Student: How does an antibody grip a helical surface where acidic side chains, which need polar partners, sit beside greasy ones, which need shelter from water? The target is an AbrB/MazE/SpoVT family DNA-binding domain-containing protein from Actinomycetota.

Target: MKANRAFRLLVAREGRGPAIFAPRDRLDRVEVVEIDSGESVLFWDLPPREARRLANALREDMALMEAADFLDAWRSAQE

Starting Fv: VH: QVQLVQSGAEVKKPGSSVKVSCKASGGTFDKLFLHWVRQAPGQGLEWIGRIFLSNGKTNYNQKFKGRATITADKSTSTAYMELSSLRSEDTAVYYCARTQVGLSGYFDYWGQGTLVTVSS VL: QIQLTQSPSSLSASVGDRVTITCSASSSVDLLYWYQQKPGKAPKAWIYYTDNLASGVPSRFSGSGSGTDYTLTISSLQPEDFATYYCQQADGYLFTFGGGTKVEIK

Folding the sequences together gives this model.
Amino acid sequence: MKANRAFRLLVAREGRGPAIFAPRDRLDRVEVVEIDSGESVLFWDLPPREARRLANALREDMALMEAADFLDAWRSAQE
Amino acid sequence: QVQLVQSGAEVKKPGSSVKVSCKASGGTFDKLFLHWVRQAPGQGLEWIGRIFLSNGKTNYNQKFKGRATITADKSTSTAYMELSSLRSEDTAVYYCARTQVGLSGYFDYWGQGTLVTVSS
Amino acid sequence: QIQLTQSPSSLSASVGDRVTITCSASSSVDLLYWYQQKPGKAPKAWIYYTDNLASGVPSRFSGSGSGTDYTLTISSLQPEDFATYYCQQADGYLFTFGGGTKVEIK
Repeated sequence: MKANRAFRLLVAREGRGPAIFAPRDRLDRVEVVEIDSGESVLFWDLPPREARRLANALREDMALMEAADFLDAWRSAQE
Repeated sequence: QVQLVQSGAEVKKPGSSVKVSCKASGGTFDKLFLHWVRQAPGQGLEWIGRIFLSNGKTNYNQKFKGRATITADKSTSTAYMELSSLRSEDTAVYYCARTQVGLSGYFDYWGQGTLVTVSS
Repeated sequence: QIQLTQSPSSLSASVGDRVTITCSASSSVDLLYWYQQKPGKAPKAWIYYTDNLASGVPSRFSGSGSGTDYTLTISSLQPEDFATYYCQQADGYLFTFGGGTKVEIK
């Protein structure tokens, strides 16, 4: 099964406090969720440009890798 | 600094088999796919299949399933492609090329090619 | 499986000309790449994700497109651009190439 049939990619802006003084280093959440369970299996909190680059890399690999191989490879990178 | 070095040219008779090697150096080998792509004289590029070096899992172009066998030796970072029941139309330059986790659709480095000639 | 049709199959142009090569897919594709190949050499990575230049690729090259229709453009052709250009896509563990476009300098 391709990874994009087993997992869903979510990218969300993460707020870090009151809006008026939000720091320039605000983080976005990149998350991979297992479709069947709803469980989060990978996540990162990254600056917006880095989060976008990571999301693009995840989306590409999810289209071209088997679910187990994708998860094994990306869990190693996260740890 | 990434390098893919292939074995030398081969001359084969119809009905025989050929095995071409591709050694990868430079870079992270546990996140690599090695692919085989061939090019007949004056023709375009044709994808044969790939192997994931981490676990040895393969995917093949359906055209070559049953004739092509892709293997790897992780300890030497070397992939092999064996093509059986050779015919004259299998005469081609056989390239190895790599993709990697994070860019799994993009052939960023290519080997020098191995000419396989099938003639009687 | 998705087929990629490149057009033209060959062309001749003068130094300084604007050159456009097309790649048409039989169905919509998300991941499109371009490679340059010179005679007797292996292909080289050239453009990834439709419009991103590989390292060392001159800025006169550009890519564009979406869905089924993609282009590679050389804004001002140079003598070193004589080569064959291939488009490529990947979907469902299957990698397919276009037939190539041979660019010749007059």

Tutor: The starting design offers hydrogen bonds to target E60 and D61, salt bridges to E66 and D69, and nonpolar cover for L64 and M65. The structures, and every verdict on whether binding rises, falls or holds, come from computation rather than measurement. Binder residues carry HC or LC for heavy or light chain, numbered sequentially along each; the others belong to the target.

Student: The first trial is HC N55->S/HC L103->F/HC S104->R/LC Y49->K. The original residues hydrogen-bond to D69, D61 and E60, except HC L103, which only grazes the site.

Tutor: Computed binding goes down sharply, with no reliable pose. Arginine might seem suited to an acidic surface, but may not fit the serine's place beside D61 and L64.

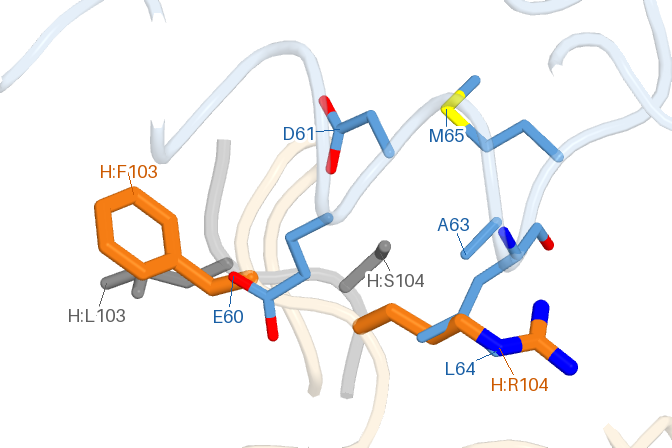
HC S104->R/HC L103->F overlaid on the earlier pose near E60, D61 and L64, with old side chains gray, new ones orange and target residues blue. Throughout, dashed lines are the polar contacts of just the one model drawn; the text counts only contacts that most of the models share.

Student: What about HC R50->V/HC F52->N/HC G102->F/HC S104->W? In CDR-H2, the arginine bonds to the L64 backbone and the phenylalanine rests on M65; both CDR-H3 residues bond to D61.

Tutor: This is a far poorer predicted binder than the start. Its placement is uncertain, but lost hydrogen bonds and crowding near D61 are plausible causes.

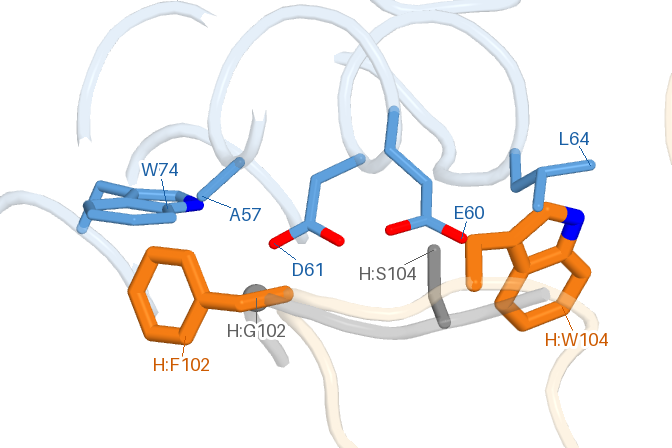
HC S104->W/HC G102->F overlaid on the earlier pose near D61, L64 and W74.

Student: HC R50->S/LC Y49->W replaces that same arginine and a CDR-L2 tyrosine bonded to E60. What happens?

Tutor: It is predicted to bind more weakly, and no dependable structure emerges. Serine probably cannot reach the L64 backbone, while tryptophan lacks the hydroxyl that suits a carboxylate.

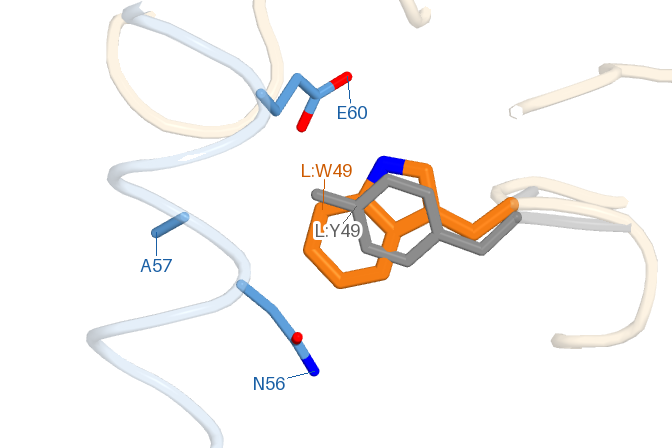
LC Y49->W overlaid on the earlier pose beside N56, A57 and E60.

Student: Next is HC F33->W/HC K57->Y/HC G105->K/LC A90->Y. In order, the old residues meet M65, the E66 and D69 pair, E60, and L64.

Tutor: Computed binding falls steeply, leaving the contacts unclear. Removing the salt bridges while enlarging three other interface residues could hurt in several ways.

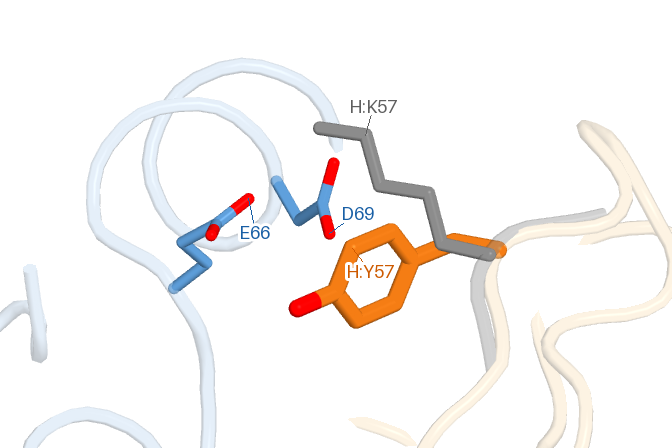
HC K57->Y overlaid on the earlier pose beside E66 and D69.

Student: And HC V101->W/LC L31->R/LC D91->E/LC G92->A? The valine nestles against M65, A73 and W74, the leucine lies on E60, and the CDR-L3 pair skims K2 and L64.

Tutor: That gives a poorer predicted binder. LC R31 gains a salt bridge to E60, and HC W101 reaches A77 but leaves M65, while HC K57 loses its bridge to E66. The gains apparently fail to repay the losses.

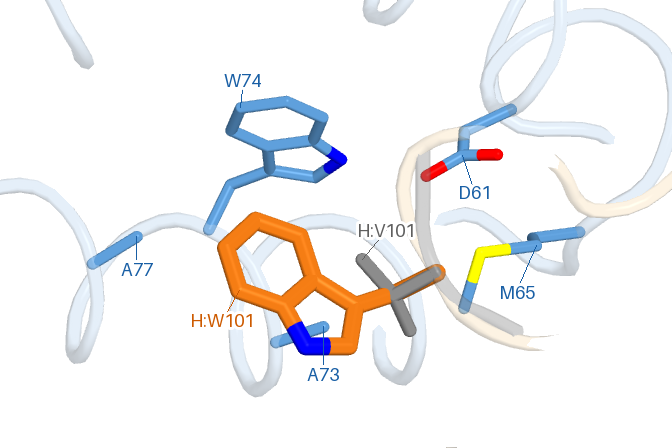
HC V101->W among M65, A73, W74 and A77.

Student: HC V101->Y/HC L103->R/HC S104->H/LC Y93->M revisits three CDR-H3 positions around D61 and M65. It also replaces a tyrosine touching K2, L64, M65 and the E66 backbone.

Tutor: Much weaker binding is predicted, without a trustworthy pose. The larger CDR-H3 side chains may crowd the helix, though no mutation can be blamed individually.

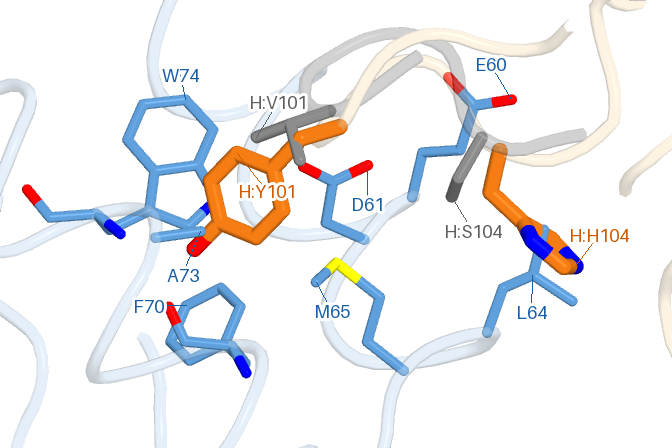
HC V101->Y/HC S104->H overlaid on the earlier pose near D61, M65 and W74.

Student: What does HC F33->N do alone? That CDR-H1 ring lies against M65.

Tutor: Computed binding goes far down. The new geometry is unresolved, but methionine pairs well with aromatic faces, and a small polar amide is probably a poor substitute.

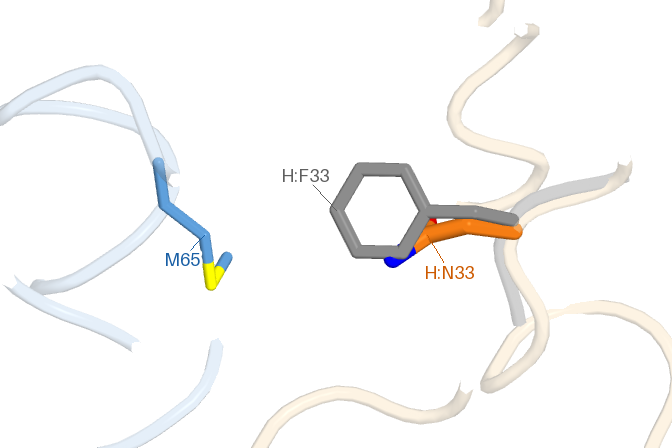
HC F33->N overlaid on the earlier pose beside M65.

Student: And HC G105->Q, where the glycine's backbone bonds to E60?

Tutor: It is a much poorer predicted binder, with no settled placement. Glutamine has the same backbone donor, so the likely trouble is room for its side chain, or a loop shape that needs glycine.

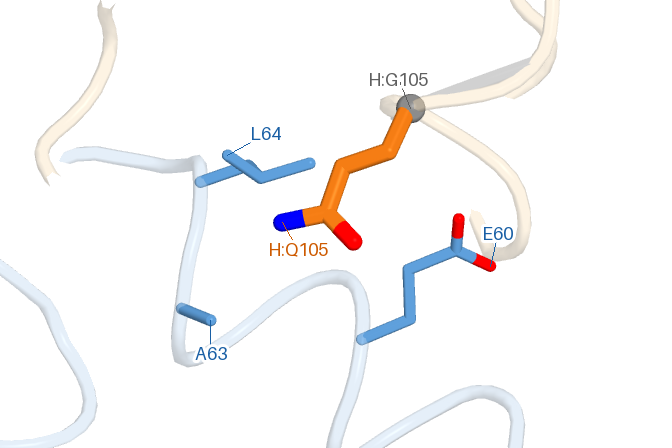
HC G105->Q overlaid on the earlier pose near E60, A63 and L64.

Student: Consider HC G102->N/LC Y49->H/LC G92->M/LC Y93->R. The first two positions bond to D61 and E60, and the others lie by K2 and L64.

Tutor: The variant is predicted to bind far more weakly. Its contacts cannot be read reliably; losing two tyrosines and filling out two glycines may disturb both packing and loop shape.

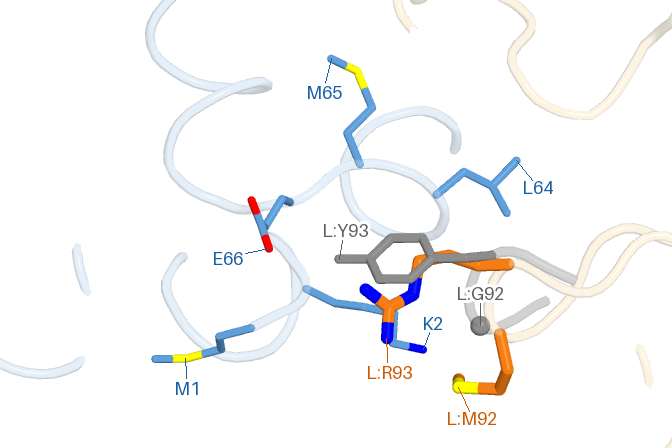
LC Y93->R/LC G92->M overlaid on the earlier pose near K2, L64 and E66.

Student: What about HC G102->E by itself, at the backbone contact with D61?

Tutor: Computed binding drops heavily, and the pose is doubtful. A carboxylate beside D61 should be repelled, but neutral replacements also appear in losing combinations, so size may matter too.

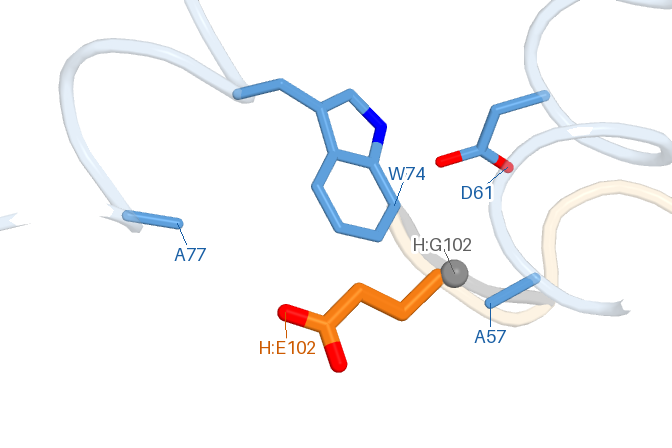
HC G102->E near A57, D61 and W74.

Student: LC L31->F changes the CDR-L1 leucine resting on E60. How does it fare?

Tutor: Computed binding goes up, making this the running best. The ring spans N56, R59 and E60, and LC F95 now meets L64. A broader side chain seems to cover more of the helix.

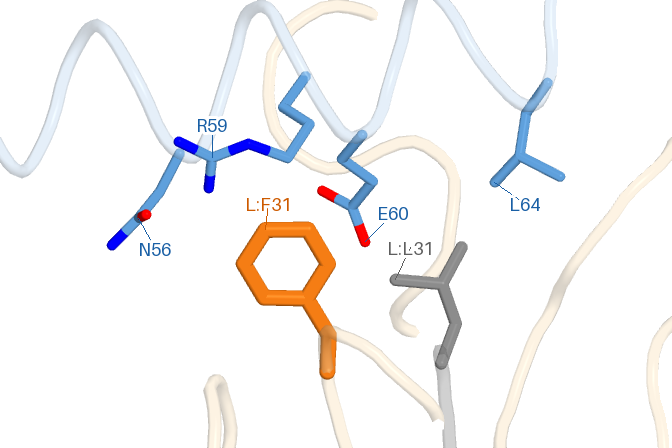
LC L31->F beside N56, R59 and E60.

Student: With that carried forward, what does HC F33->L do to the contact with M65?

Tutor: It makes a far poorer predicted binder. Leucine holds no lasting contact, HC V101 loses M65, and CDR-H2 loses bonds to D69 and E66. Together with the asparagine result, this suggests that the ring's size and shape matter beyond greasiness.

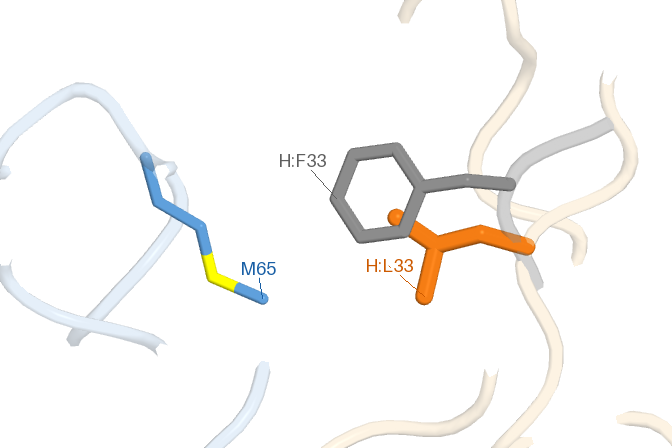
HC F33->L beside M65.

Student: Next comes HC S104->H/HC G105->E/HC Y106->H/LC Y49->K. All four old residues touch E60, HC Y106 only faintly, and the serine also meets D61 and L64.

Tutor: Predicted binding is much weaker than for the running best. The arrangement is uncertain, but adding an acid beside E60 while removing a hydroxyl partner probably disrupts its hydrogen bonds.

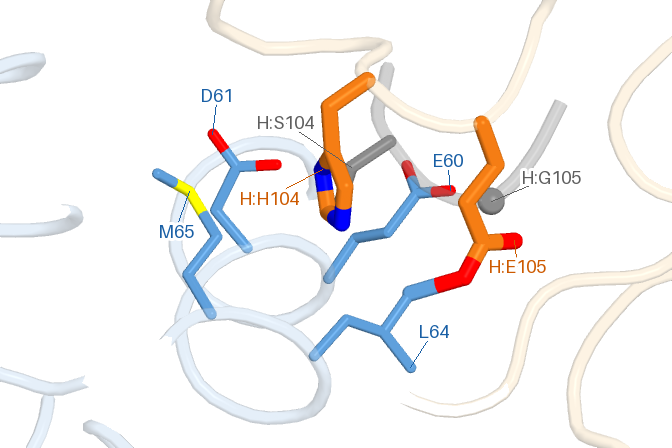
HC S104->H/HC G105->E near E60, D61 and L64.

Student: And HC S104->R/LC G92->D? The serine contacts E60, D61 and L64, while the glycine brushes K2, A63 and L64.

Tutor: Computed binding goes down a long way, with no credible pose. The charges look complementary to D61 and K2, but that may count for little if the side chains cannot fit.

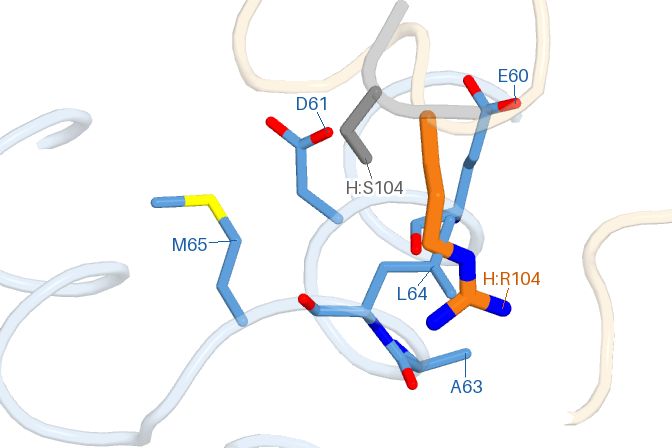
HC S104->R overlaid on the earlier pose near E60, D61 and L64.

Student: HC K57->R/LC G92->A changes that glycine and the lysine bridging E66 and D69. What follows?

Tutor: The pair is predicted to bind more tightly and joins the running best. Arginine lies against both acids, bridging only D69, and LC Y93 gains a hydrogen bond to E66. The alanine's contact remains slight. Broader packing by arginine may help, but its effect is not isolated.

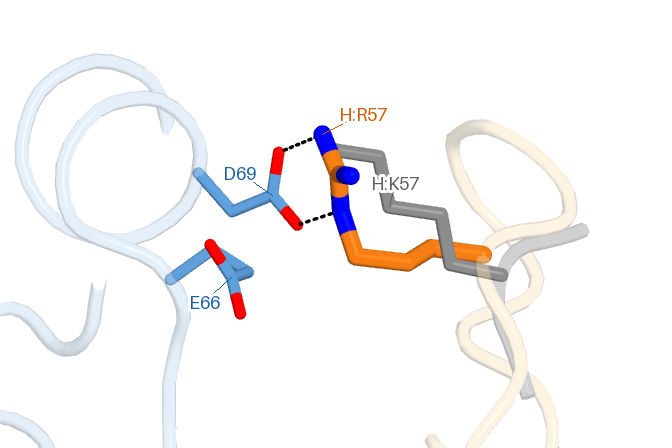
HC K57->R beside E66 and D69.

Student: What of HC R57->Y/LC Y93->I? It replaces that arginine on E66 and D69, and the tyrosine contacting K2, L64, M65 and E66.

Tutor: This is a much poorer predicted binder. HC Y57 keeps only E66, and LC I93 only K2 and L64. Losing the D69 salt bridge is a plausible cause, though the isoleucine could contribute.

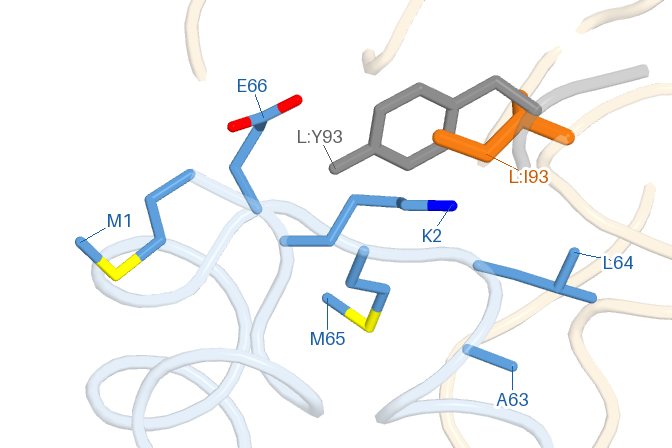
LC Y93->I near K2, L64, M65 and E66.

Student: Then HC F52->Y/HC S104->T/LC Y93->D/LC L94->G? The phenylalanine touches M65 and D69, the serine D61 and L64, and the tyrosine K2 and L64 through E66. The leucine has no stable contact.

Tutor: Computed binding goes up, and all four enter the running best. HC T104 bonds to E60 and D61 while packing against D61, L64 and M65. HC Y52 keeps D69, and HC K31 gains A73 and S76. Neither new LC residue holds the target, so the tyrosine's contacts are dispensable here. Threonine may help by keeping the hydroxyl and adding a methyl, but the credit cannot be divided.

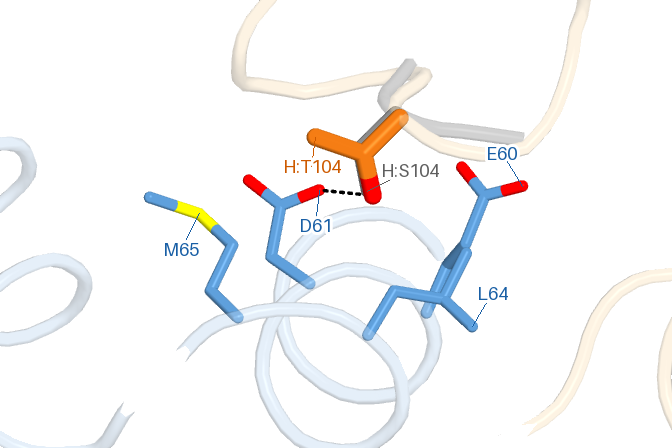
HC S104->T among E60, D61, L64 and M65.

Student: What does HC S54->K do, at a CDR-H2 position with no persistent contact?

Tutor: Computed binding is essentially unchanged, so the serine stays. Lysine forms a salt bridge with D72, but the attraction may only repay the cost of shedding water and fixing a flexible side chain.

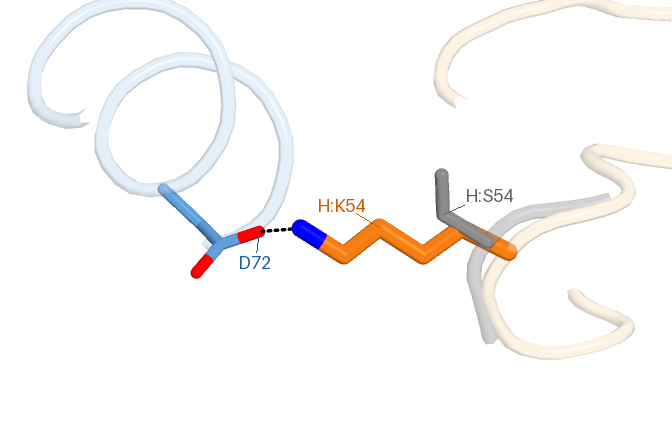
HC S54->K beside D72.

Student: Which design is best overall?

Tutor: The one carrying HC F52->Y/HC K57->R/HC S104->T/LC L31->F/LC G92->A/LC Y93->D/LC L94->G, a far better predicted binder than the start.

Its sequence: VH: QVQLVQSGAEVKKPGSSVKVSCKASGGTFDKLFLHWVRQAPGQGLEWIGRIYLSNGRTNYNQKFKGRATITADKSTSTAYMELSSLRSEDTAVYYCARTQVGLTGYFDYWGQGTLVTVSS VL: QIQLTQSPSSLSASVGDRVTITCSASSSVDFLYWYQQKPGKAPKAWIYYTDNLASGVPSRFSGSGSGTDYTLTISSLQPEDFATYYCQQADADGFTFGGGTKVEIK

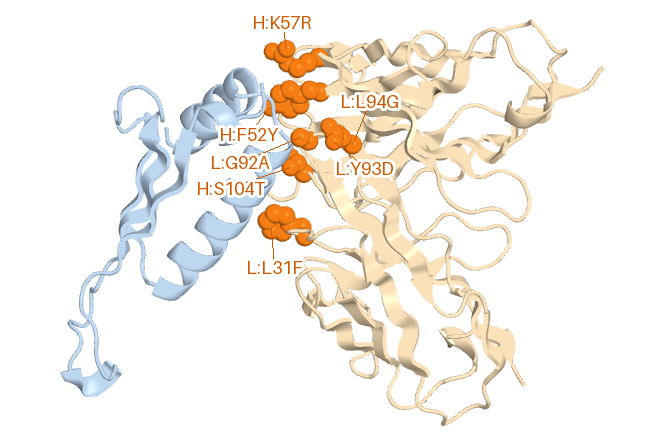
The whole final complex, with the target pale blue, the binder pale orange and side chains that differ from the start as orange spheres.

Student: So what does this target want from a binder?

Tutor: The predictions favor a compact CDR-H3 against E60 and D61, with glycines at HC 102 and 105 offering backbone hydrogen bonds and a small hydroxyl side chain at HC 104. LC Y33 and LC Y49 supply further bonds to E60. The nonpolar patch suits HC F33 and HC V101 on M65 and little LC A90 on L64, whose backbone bonds to HC R50. Around that center, they favor phenylalanine at LC 31 and a positive residue at HC 57, facing D69 alongside HC N55. They disfavor giving up the ring at HC 33, or putting bulky or charged side chains at HC 102, 104 and 105, even when the charge complements the target.